A surface that mixes greasy side chains with charged ones poses an awkward problem: a binder has to shield the hydrophobic parts from water without stranding the charges beside them. This site, on a DUF6514 family protein from Clostridium, spreads such a mixture across helices, strands and loops.

The target sequence: MVIETLKCNCNNDGENLEYIYRLVQRDLRMDNNGESFCIKAYGIEVESKVRDNEKNVQAFKEEIKYITPYKYKGSQLLHMLEKNMVSPVHLIDVAEEVVEEYYKDFDKELYAQFEKITV

The starting binder, a nanobody: QVQLQESGGGLVQAGGSLRLSCAASGNTSHIFFTGWYRQAPGKEREFVAGIFFSIINYADSVKGRFTISRDNAKNTVYLQMNSLKPEDTAVYYCAAANGIRDSDYWGQGTQVTVSS

Here is the predicted structure of the unmutated complex.
Amino acid sequence: MVIETLKCNCNNDGENLEYIYRLVQRDLRMDNNGESFCIKAYGIEVESKVRDNEKNVQAFKEEIKYITPYKYKGSQLLHMLEKNMVSPVHLIDVAEEVVEEYYKDFDKELYAQFEKITV
Amino acid sequence: QVQLQESGGGLVQAGGSLRLSCAASGNTSHIFFTGWYRQAPGKEREFVAGIFFSIINYADSVKGRFTISRDNAKNTVYLQMNSLKPEDTAVYYCAAANGIRDSDYWGQGTQVTVSS
Repeated sequence: MVIETLKCNCNNDGENLEYIYRLVQRDLRMDNNGESFCIKAYGIEVESKVRDNEKNVQAFKEEIKYITPYKYKGSQLLHMLEKNMVSPVHLIDVAEEVVEEYYKDFDKELYAQFEKITV
Repeated sequence: QVQLQESGGGLVQAGGSLRLSCAASGNTSHIFFTGWYRQAPGKEREFVAGIFFSIINYADSVKGRFTISRDNAKNTVYLQMNSLKPEDTAVYYCAAANGIRDSDYWGQGTQVTVSS
């Protein structure tokens, strides 16, 4: 489910490009032996389109499906990517350190859920 | 791309122990799940043990006998198998999942044979 969309126009190598940045909410789920674990996760999709009056067919898209369990952290990263006009080809490289740090929040959120269920 | 390489399988007598290793290489960022599955001849592949972020789960059939652990510095997940039984005989597969395009990765498998 798309929660937030940002757009920017940029010129890259003489082409007019539109970058579209989407914050996407998903369920991250693991099932085993009748047990299931489900946590909300926010991801980011970046799409580039070549835009002119005659509509071109070239589009390129990249995504990171599961970044953080927290909407506000996902939104902060989304705005940083848009502010810096990060292209789909650079999404993973630019976001890697932030996403690696944000993954620690999944541990904290999942542990809190397990404390309520198993203790 | 992530590549998974299992090692540590072999032949062991019932009551014995084996330690399986799964080394991950390539782009290992964003892996949120690593685990072990097994498939005996004529049976469906079944879950054995896994690490979901930091949460560890075991199949009921191996609880108390098998222990999964992770060494993040080596990008390696281990399965310590103790008190092995003939019914543990199977090909053991390492599996991983990451958050980029919801991709799953599988190793080639390692044979574990437990003789009575």

All structures and outcomes here are computed predictions, and none comes from an experiment. Residues are numbered sequentially along each chain, not by an antibody scheme. Each variant is compared with its parent, the best design so far. Substitutions are always in the binder, whose binding loops are CDR1, CDR2 and CDR3, and the partners they touch belong to the target.

The first variant pairs Ser29→Phe, in CDR1 against target Glu96, with Asp104→Lys, at a CDR3 position with no lasting partner. Predicted binding is stronger. Phe29 reaches target Ile92 as well as Glu96, and binder Ile100 gains a backbone hydrogen bond to target Lys65. The ring plausibly covers more hydrophobic surface, though Lys104, still without a partner, could contribute through charge. This becomes the parent.

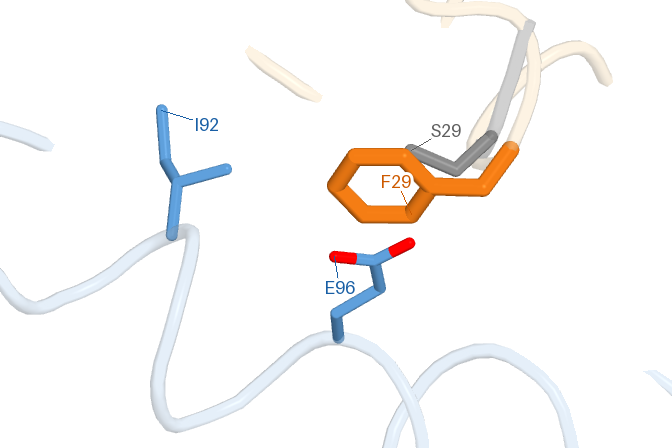
Ser29→Phe beside target Ile92 and Glu96, with the old side chain gray, the new one orange and target residues blue. The close-ups each come from a single predicted structure, whose polar contacts are dashed; the text counts only contacts that most of the models share.

Next come Phe33→Tyr, against target Met30, and two CDR2 substitutions: Ser54→Tyr, where serine hydrogen-bonds to Asp107, and Ile55→Leu, against Phe37, Leu110 and Tyr111. Predicted binding is about the same, so the parent stays. Tyr33 keeps its contact, Leu55 loses Tyr111, and Tyr54 exchanges the Asp107 bonds for packing and a bond to the Tyr111 backbone. Gains and losses may cancel.

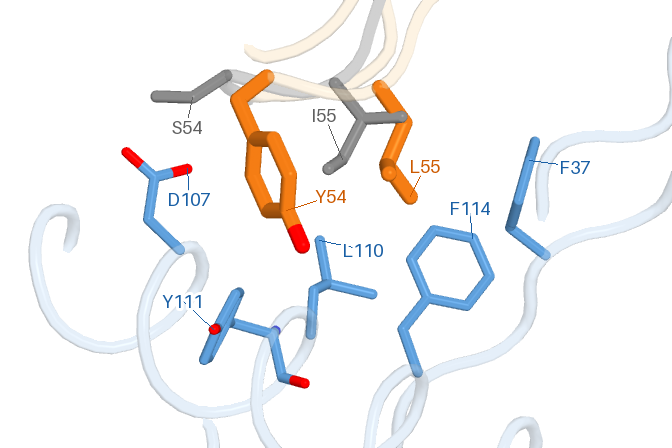
Ser54→Tyr and Ile55→Leu with target Phe37, Asp107, Leu110 and Tyr111.

His30→Arg replaces a ring that touches target Ile64 and Val99 and hydrogen-bonds to Tyr103, while Ile100→Thr replaces a side chain resting on Ile92. The modelled interface deteriorates. Arg30 loses Ile64 and the side-chain bond to Tyr103, and Thr100 makes no consistent contact. Both are probably too polar for these hydrophobic neighbours.

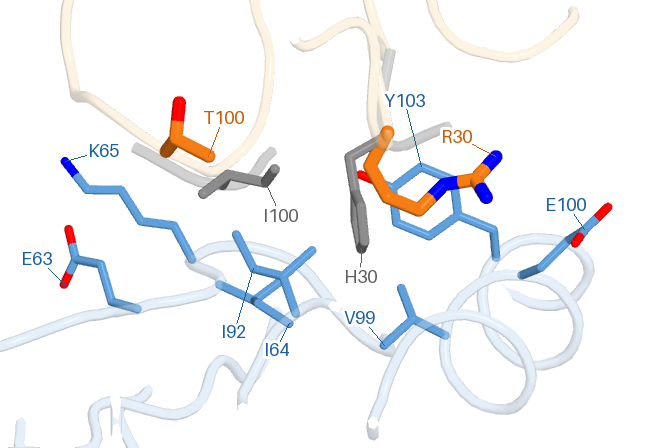
His30→Arg and Ile100→Thr with target Ile64, Ile92, Val99 and Tyr103.

Phe53→Ala removes a ring nestled among target Leu28, Tyr103, Phe106 and Leu110. With it come Phe33→Trp, beside target Met30, and Gly99→Leu, where glycine bonds backbone to backbone with Lys65 and Tyr66. The predicted effect is strongly negative, and the binder cannot be placed reliably. Emptying that hydrophobic cluster is a plausible cause, but so is added bulk at the other positions.

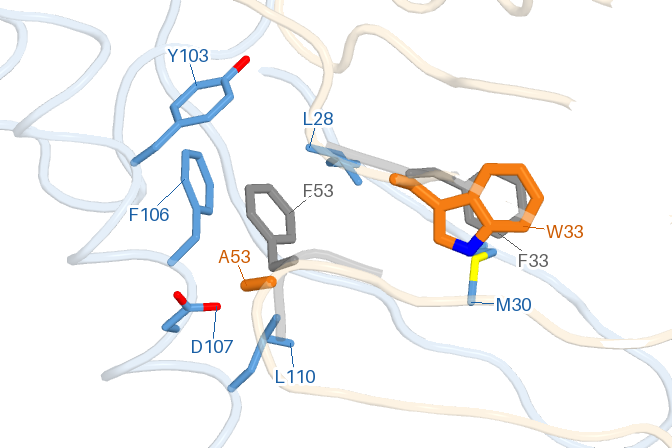
Phe53→Ala and Phe33→Trp laid onto the parent's pose, near target Leu28, Met30, Phe106 and Leu110.

Another variant combines Phe32→Arg, against target Leu28 and Tyr66; Phe52→Val, against Leu28, Met30 and Leu110; and Gly99→Gln, at the backbone pairing. Predicted binding is much weaker, with no trustworthy arrangement to inspect. Losing aromatic cover and putting a charge near target Leu28 could both be costly.

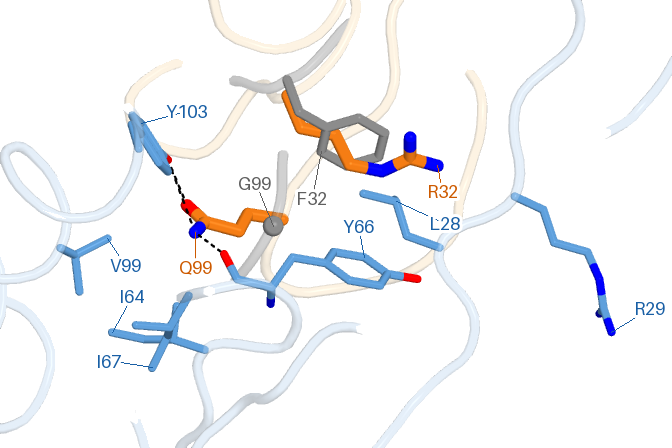
Gly99→Gln and Phe32→Arg with target Leu28, Ile64 and Tyr66.

His30→Met, on its own, changes the residue lying against target Ile64, Val99 and Tyr103. This is expected to help. Methionine keeps those neighbours and the backbone bond to Tyr103, and adds Ile67. Elsewhere, target Lys65 gains a salt bridge to binder Asp102 and loses its backbone bond to binder Ile100. A flexible nonpolar chain seems worth more here than histidine's side-chain hydrogen bond, and it is carried forward.

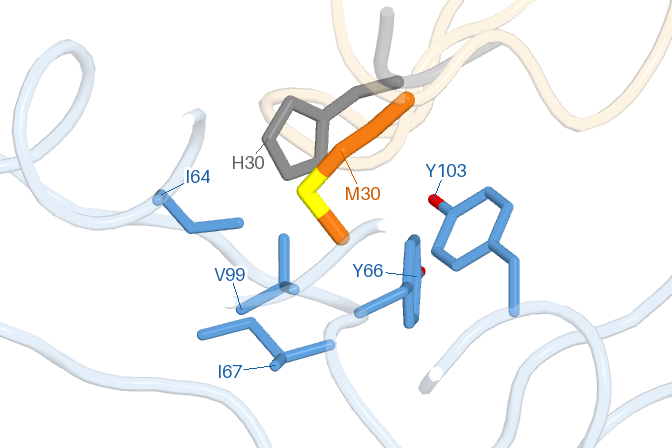
His30→Met among target Ile64, Ile67, Val99 and Tyr103.

Phe29→Met alters a contact with target Ile92, Glu96 and Val99, Phe53→Val shrinks the residue in the cluster around Phe106, and Ile100→Phe enlarges the one on Ile92. Together they are expected to hurt. Met29 retains only Glu96, and Val53 loses Leu28, Phe106 and Leu110. Phe100 adds Ile64, apparently too little to make up for the missing rings.

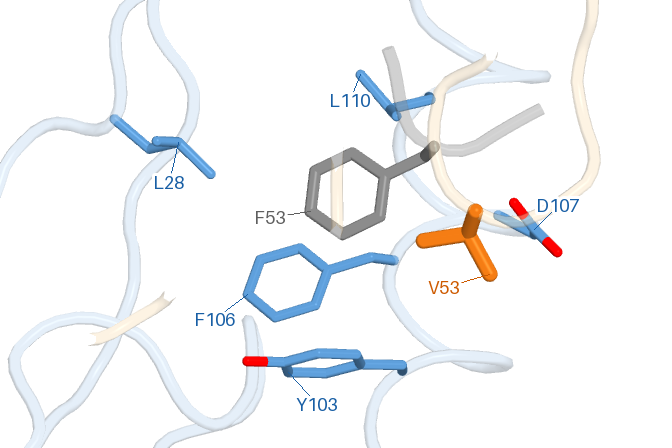
Phe53→Val with target Leu28, Tyr103, Phe106 and Leu110.

Phe53→Lys changes the same cluster contact, alongside Ile55→Phe, where isoleucine meets target Phe37, Leu110 and Phe114. The modelled interface deteriorates sharply, leaving no dependable binding geometry. Burying a charge among hydrophobic residues is a likely penalty, although the larger residue 55 may share the blame.

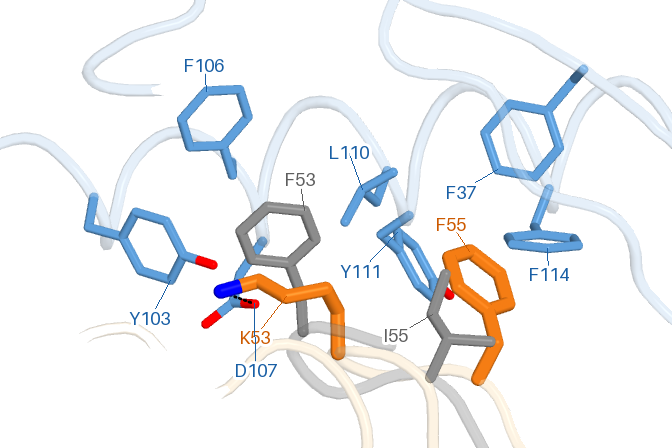
Phe53→Lys and Ile55→Phe with target Phe37, Phe106, Leu110 and Phe114.

Phe52→Val trims a ring that now spans target Leu28, Met30, Phe37 and Leu110. It is joined by Gly99→Leu, at the backbone pairing, and Arg101→Ile, where arginine grazes Lys65 and Tyr66. Predicted binding is weaker. Val52 reaches only target Met30, Leu99 leans on Tyr66 but loses the backbone bond to it, and Ile101 stays peripheral. Lost packing and disturbed pairing may both matter.

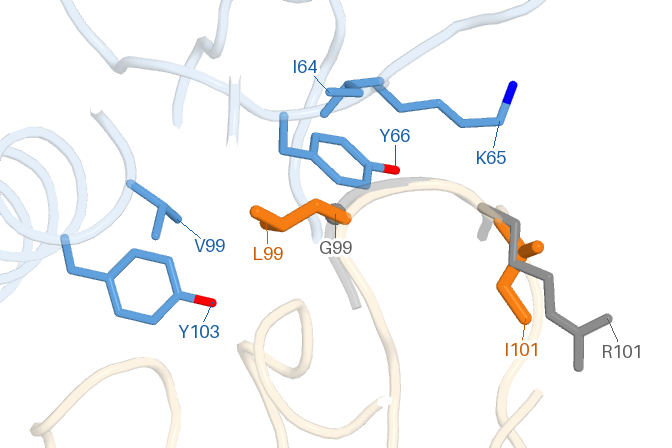
Gly99→Leu and Arg101→Ile with target Ile64, Lys65 and Tyr66.

Ile100→Asp puts a charge where isoleucine touches target Ile92. It comes with Asn27→Phe and Arg101→Val, which replace residues that skim Ile92 and the Lys65 loop, respectively. The predicted effect is negative. Asp100 leaves Ile92, neither Phe27 nor Val101 finds a firm contact, and binder Met30 loses Ile64, Ile67 and its bond to Tyr103. A carboxylate is probably a poor match for this nonpolar patch.

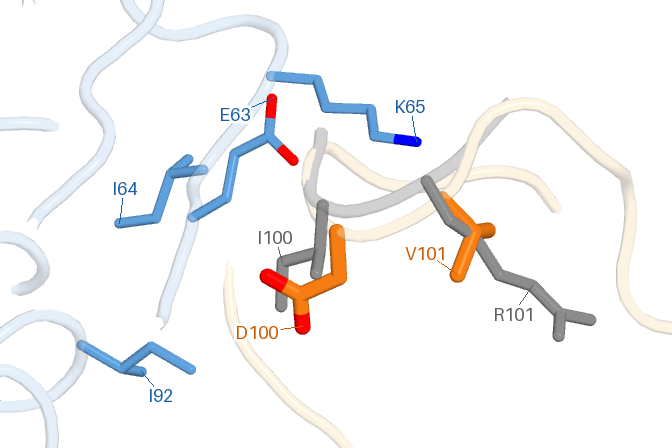
Ile100→Asp and Arg101→Val with target Glu63, Lys65 and Ile92.

Phe32→Leu replaces the ring against target Leu28, Tyr66 and Tyr103, while Gly99→Leu adds a side chain opposite Lys65 and Tyr66. This is expected to hurt badly, and no convincing complex emerges. Both positions adjoin Tyr66, so changing them together may spoil the fit around it.

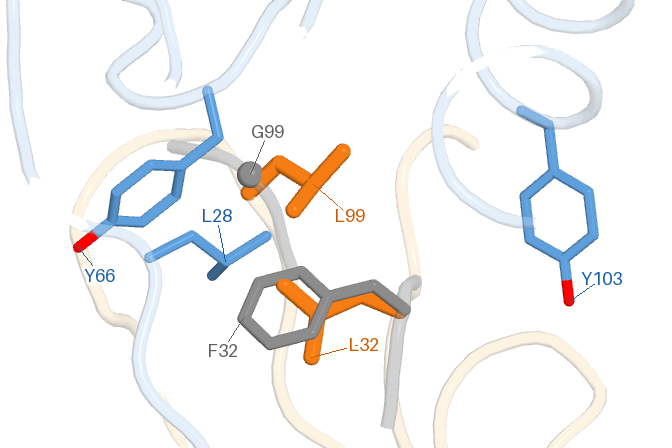
Gly99→Leu and Phe32→Leu with target Leu28, Tyr66 and Tyr103.

Phe32→Tyr adds a hydroxyl to that same ring, Phe33→Tyr does likewise beside target Met30, and Arg101→Ser shortens the residue brushing Lys65 and Tyr66. The modelled interface improves, making this the parent. Tyr32 keeps Leu28 and Tyr66 but not Tyr103, Tyr33 keeps its partner, and Ser101 hardly reaches Lys65. Binder Phe47 picks up target Asn33, while binder Met30 loses its bond to Tyr103. These contacts do not clearly explain the gain.

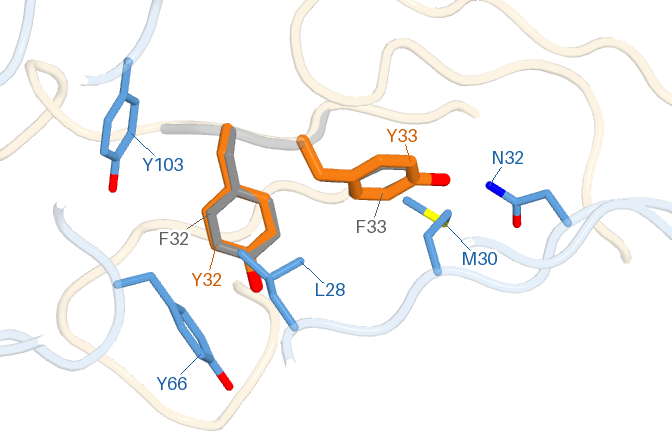
Phe32→Tyr and Phe33→Tyr with target Leu28, Met30 and Tyr66.

Asp102→Phe replaces the CDR3 residue that lies along target Lys65 and forms a salt bridge with it. Predicted binding weakens. The ring still touches the lysine but cannot pair with its charge, which suggests that the salt bridge is the valuable part.

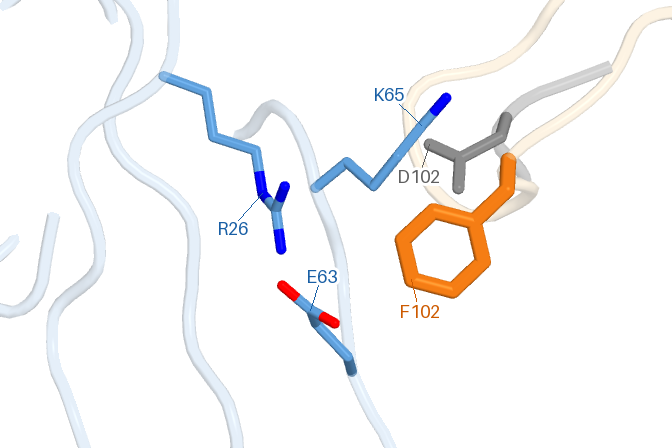
Asp102→Phe with target Arg26, Glu63 and Lys65.

Ile100→Leu moves a branch in the side chain now touching target Ile64 and Ile92. The predicted effect is neutral, and the parent is kept. Leucine holds both contacts, so exact shape may matter less here than hydrophobic character.

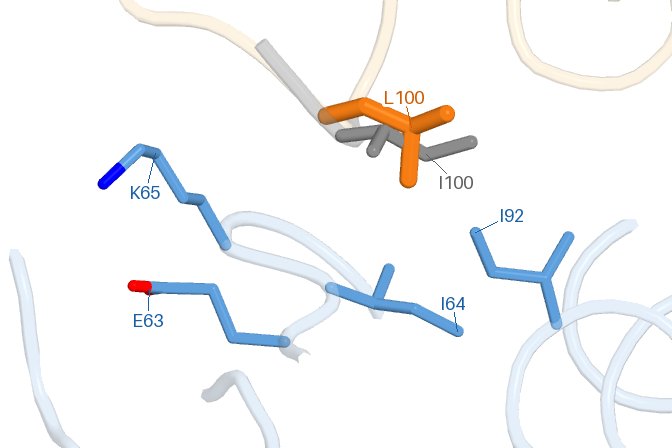
Ile100→Leu with target Ile64 and Ile92.

Met30→Arg, against target Ile64, Val99 and Tyr103, is combined with Ser54→Arg, at the hydrogen bonds to Asp107, and Asp102→Phe, at the Lys65 salt bridge. Predicted binding is far weaker, and the binder's placement becomes uncertain. Asp102→Phe was already unfavourable alone, and a charge in the hydrophobic patch may compound it.

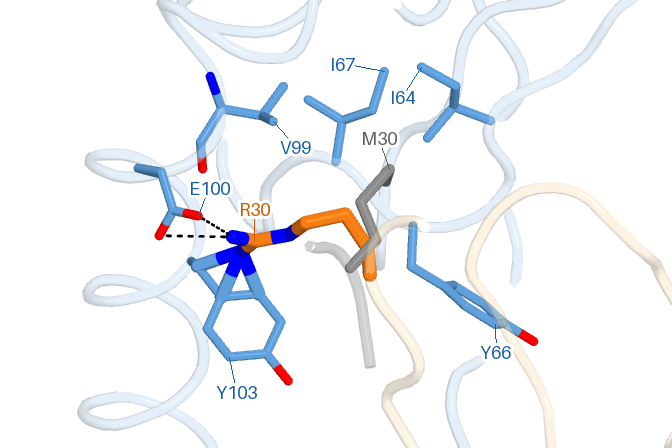
Met30→Arg with target Ile64, Val99, Glu100 and Tyr103.

Ser54→Arg is then made alone, replacing the hydroxyl that bonds to target Asp107. Predicted binding is essentially unchanged, and serine stays. Arg54 preserves the backbone bond and lies against Asp107 and Tyr111, perhaps offsetting the lost side-chain bond.

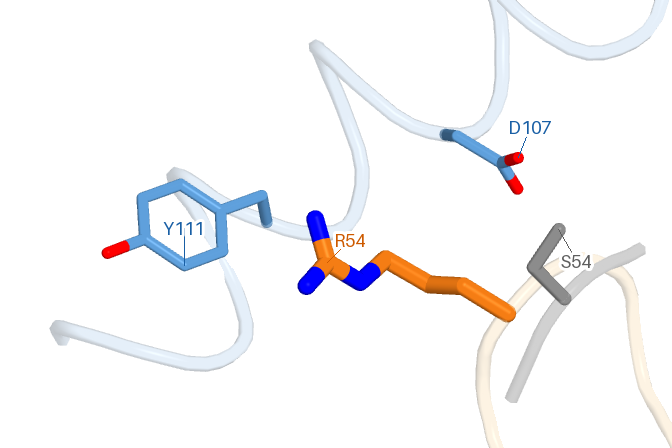
Ser54→Arg with target Asp107 and Tyr111.

The other two substitutions, Met30→Arg and Asp102→Phe, together alter the contacts with the target's Ile64 patch and Lys65. The modelled interface deteriorates severely. Arg30 loses Ile64, and Phe102 touches Arg26, Glu63 and Lys65 without a salt bridge. This pair suffices for a large loss, probably because each residue mismatches the chemistry it faces.

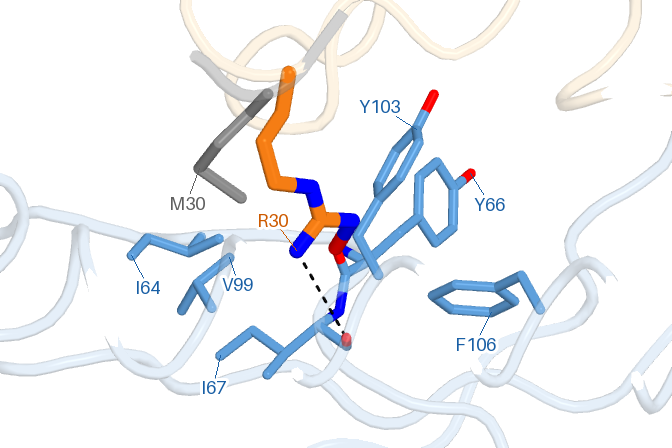
Met30→Arg with target Ile64, Ile67, Val99 and Tyr103.

Phe53→Tyr adds a hydroxyl among target Leu28, Tyr103, Phe106 and Leu110, accompanied by Ser54→Thr at Asp107 and Ser101→Asn at the fringe of Lys65. The predicted effect is heavily negative, with no reliable docking. Since position 54 accepts larger residues and 101 makes little contact, suspicion falls on burying the Tyr53 hydroxyl, though no variant isolates it.

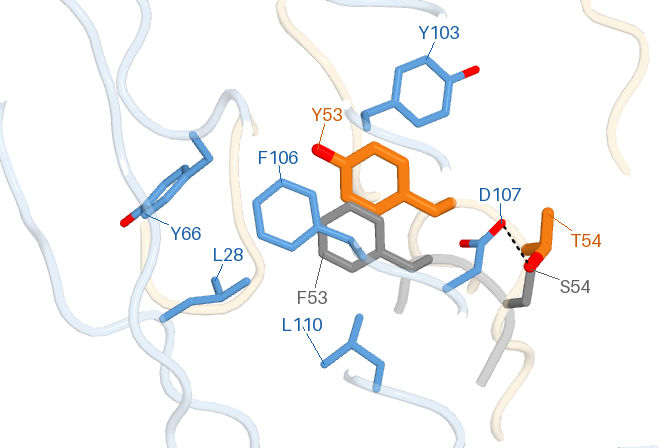
Phe53→Tyr and Ser54→Thr with target Tyr103, Phe106, Asp107 and Leu110.

Met30→Arg by itself replaces the methionine against target Ile64, Val99 and Tyr103. It is expected to hurt. Arginine keeps Tyr103 but abandons Ile64 and Val99 for Glu100, as though its charge draws it off the hydrophobic patch. The loss is smaller than when Asp102→Phe accompanies it, consistent with the two penalties accumulating.

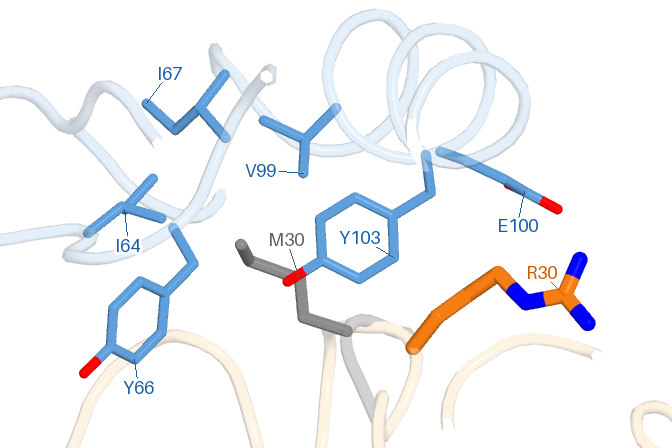
Met30→Arg beside target Ile64, Val99, Glu100 and Tyr103.

The best design overall carries Ser29→Phe, His30→Met, Phe32→Tyr, Phe33→Tyr, Arg101→Ser and Asp104→Lys. Its predicted binding is much stronger than the starting nanobody's, with moderate confidence in the modelled interface.

Its sequence: QVQLQESGGGLVQAGGSLRLSCAASGNTFMIYYTGWYRQAPGKEREFVAGIFFSIINYADSVKGRFTISRDNAKNTVYLQMNSLKPEDTAVYYCAAANGISDSKYWGQGTQVTVSS

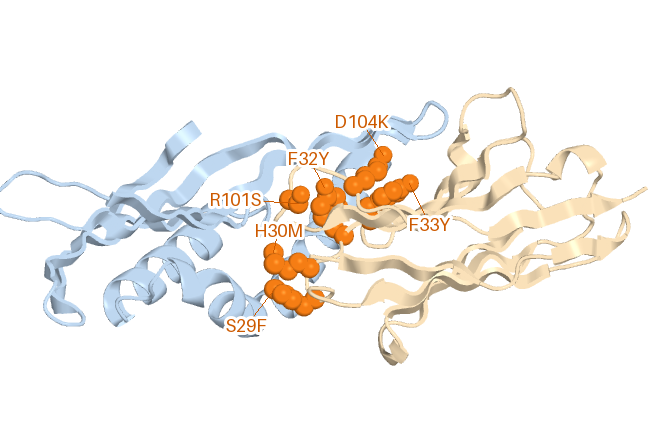
The whole final complex, with the target pale blue, the binder pale orange and side chains that differ from the start as orange spheres.

For this target, the predictions favour broad hydrophobic cover with a few well-placed polar contacts. In CDR1, that means phenylalanine at 29 over target Glu96 and Val99, methionine at 30 against Ile64, Val99 and Tyr103, and aromatic rings at 32 and 33. In CDR2, Phe52 and Phe53 cover the surface around target Leu28 and Leu110, although the evidence for all these rings comes from combined substitutions. In CDR3, the preferred residues are glycine at 99 for backbone pairing, isoleucine or leucine at 100, and aspartate at 102 opposite target Lys65.

Binder position 54 appears to have room for variation, and 101 does not seem to need its arginine. The predictions argue against arginine at 30, polar residues at 100, smaller side chains at 32 or 52, smaller or more polar ones at 53, added bulk at 99, and trading the salt bridge at 102 for a hydrophobic ring.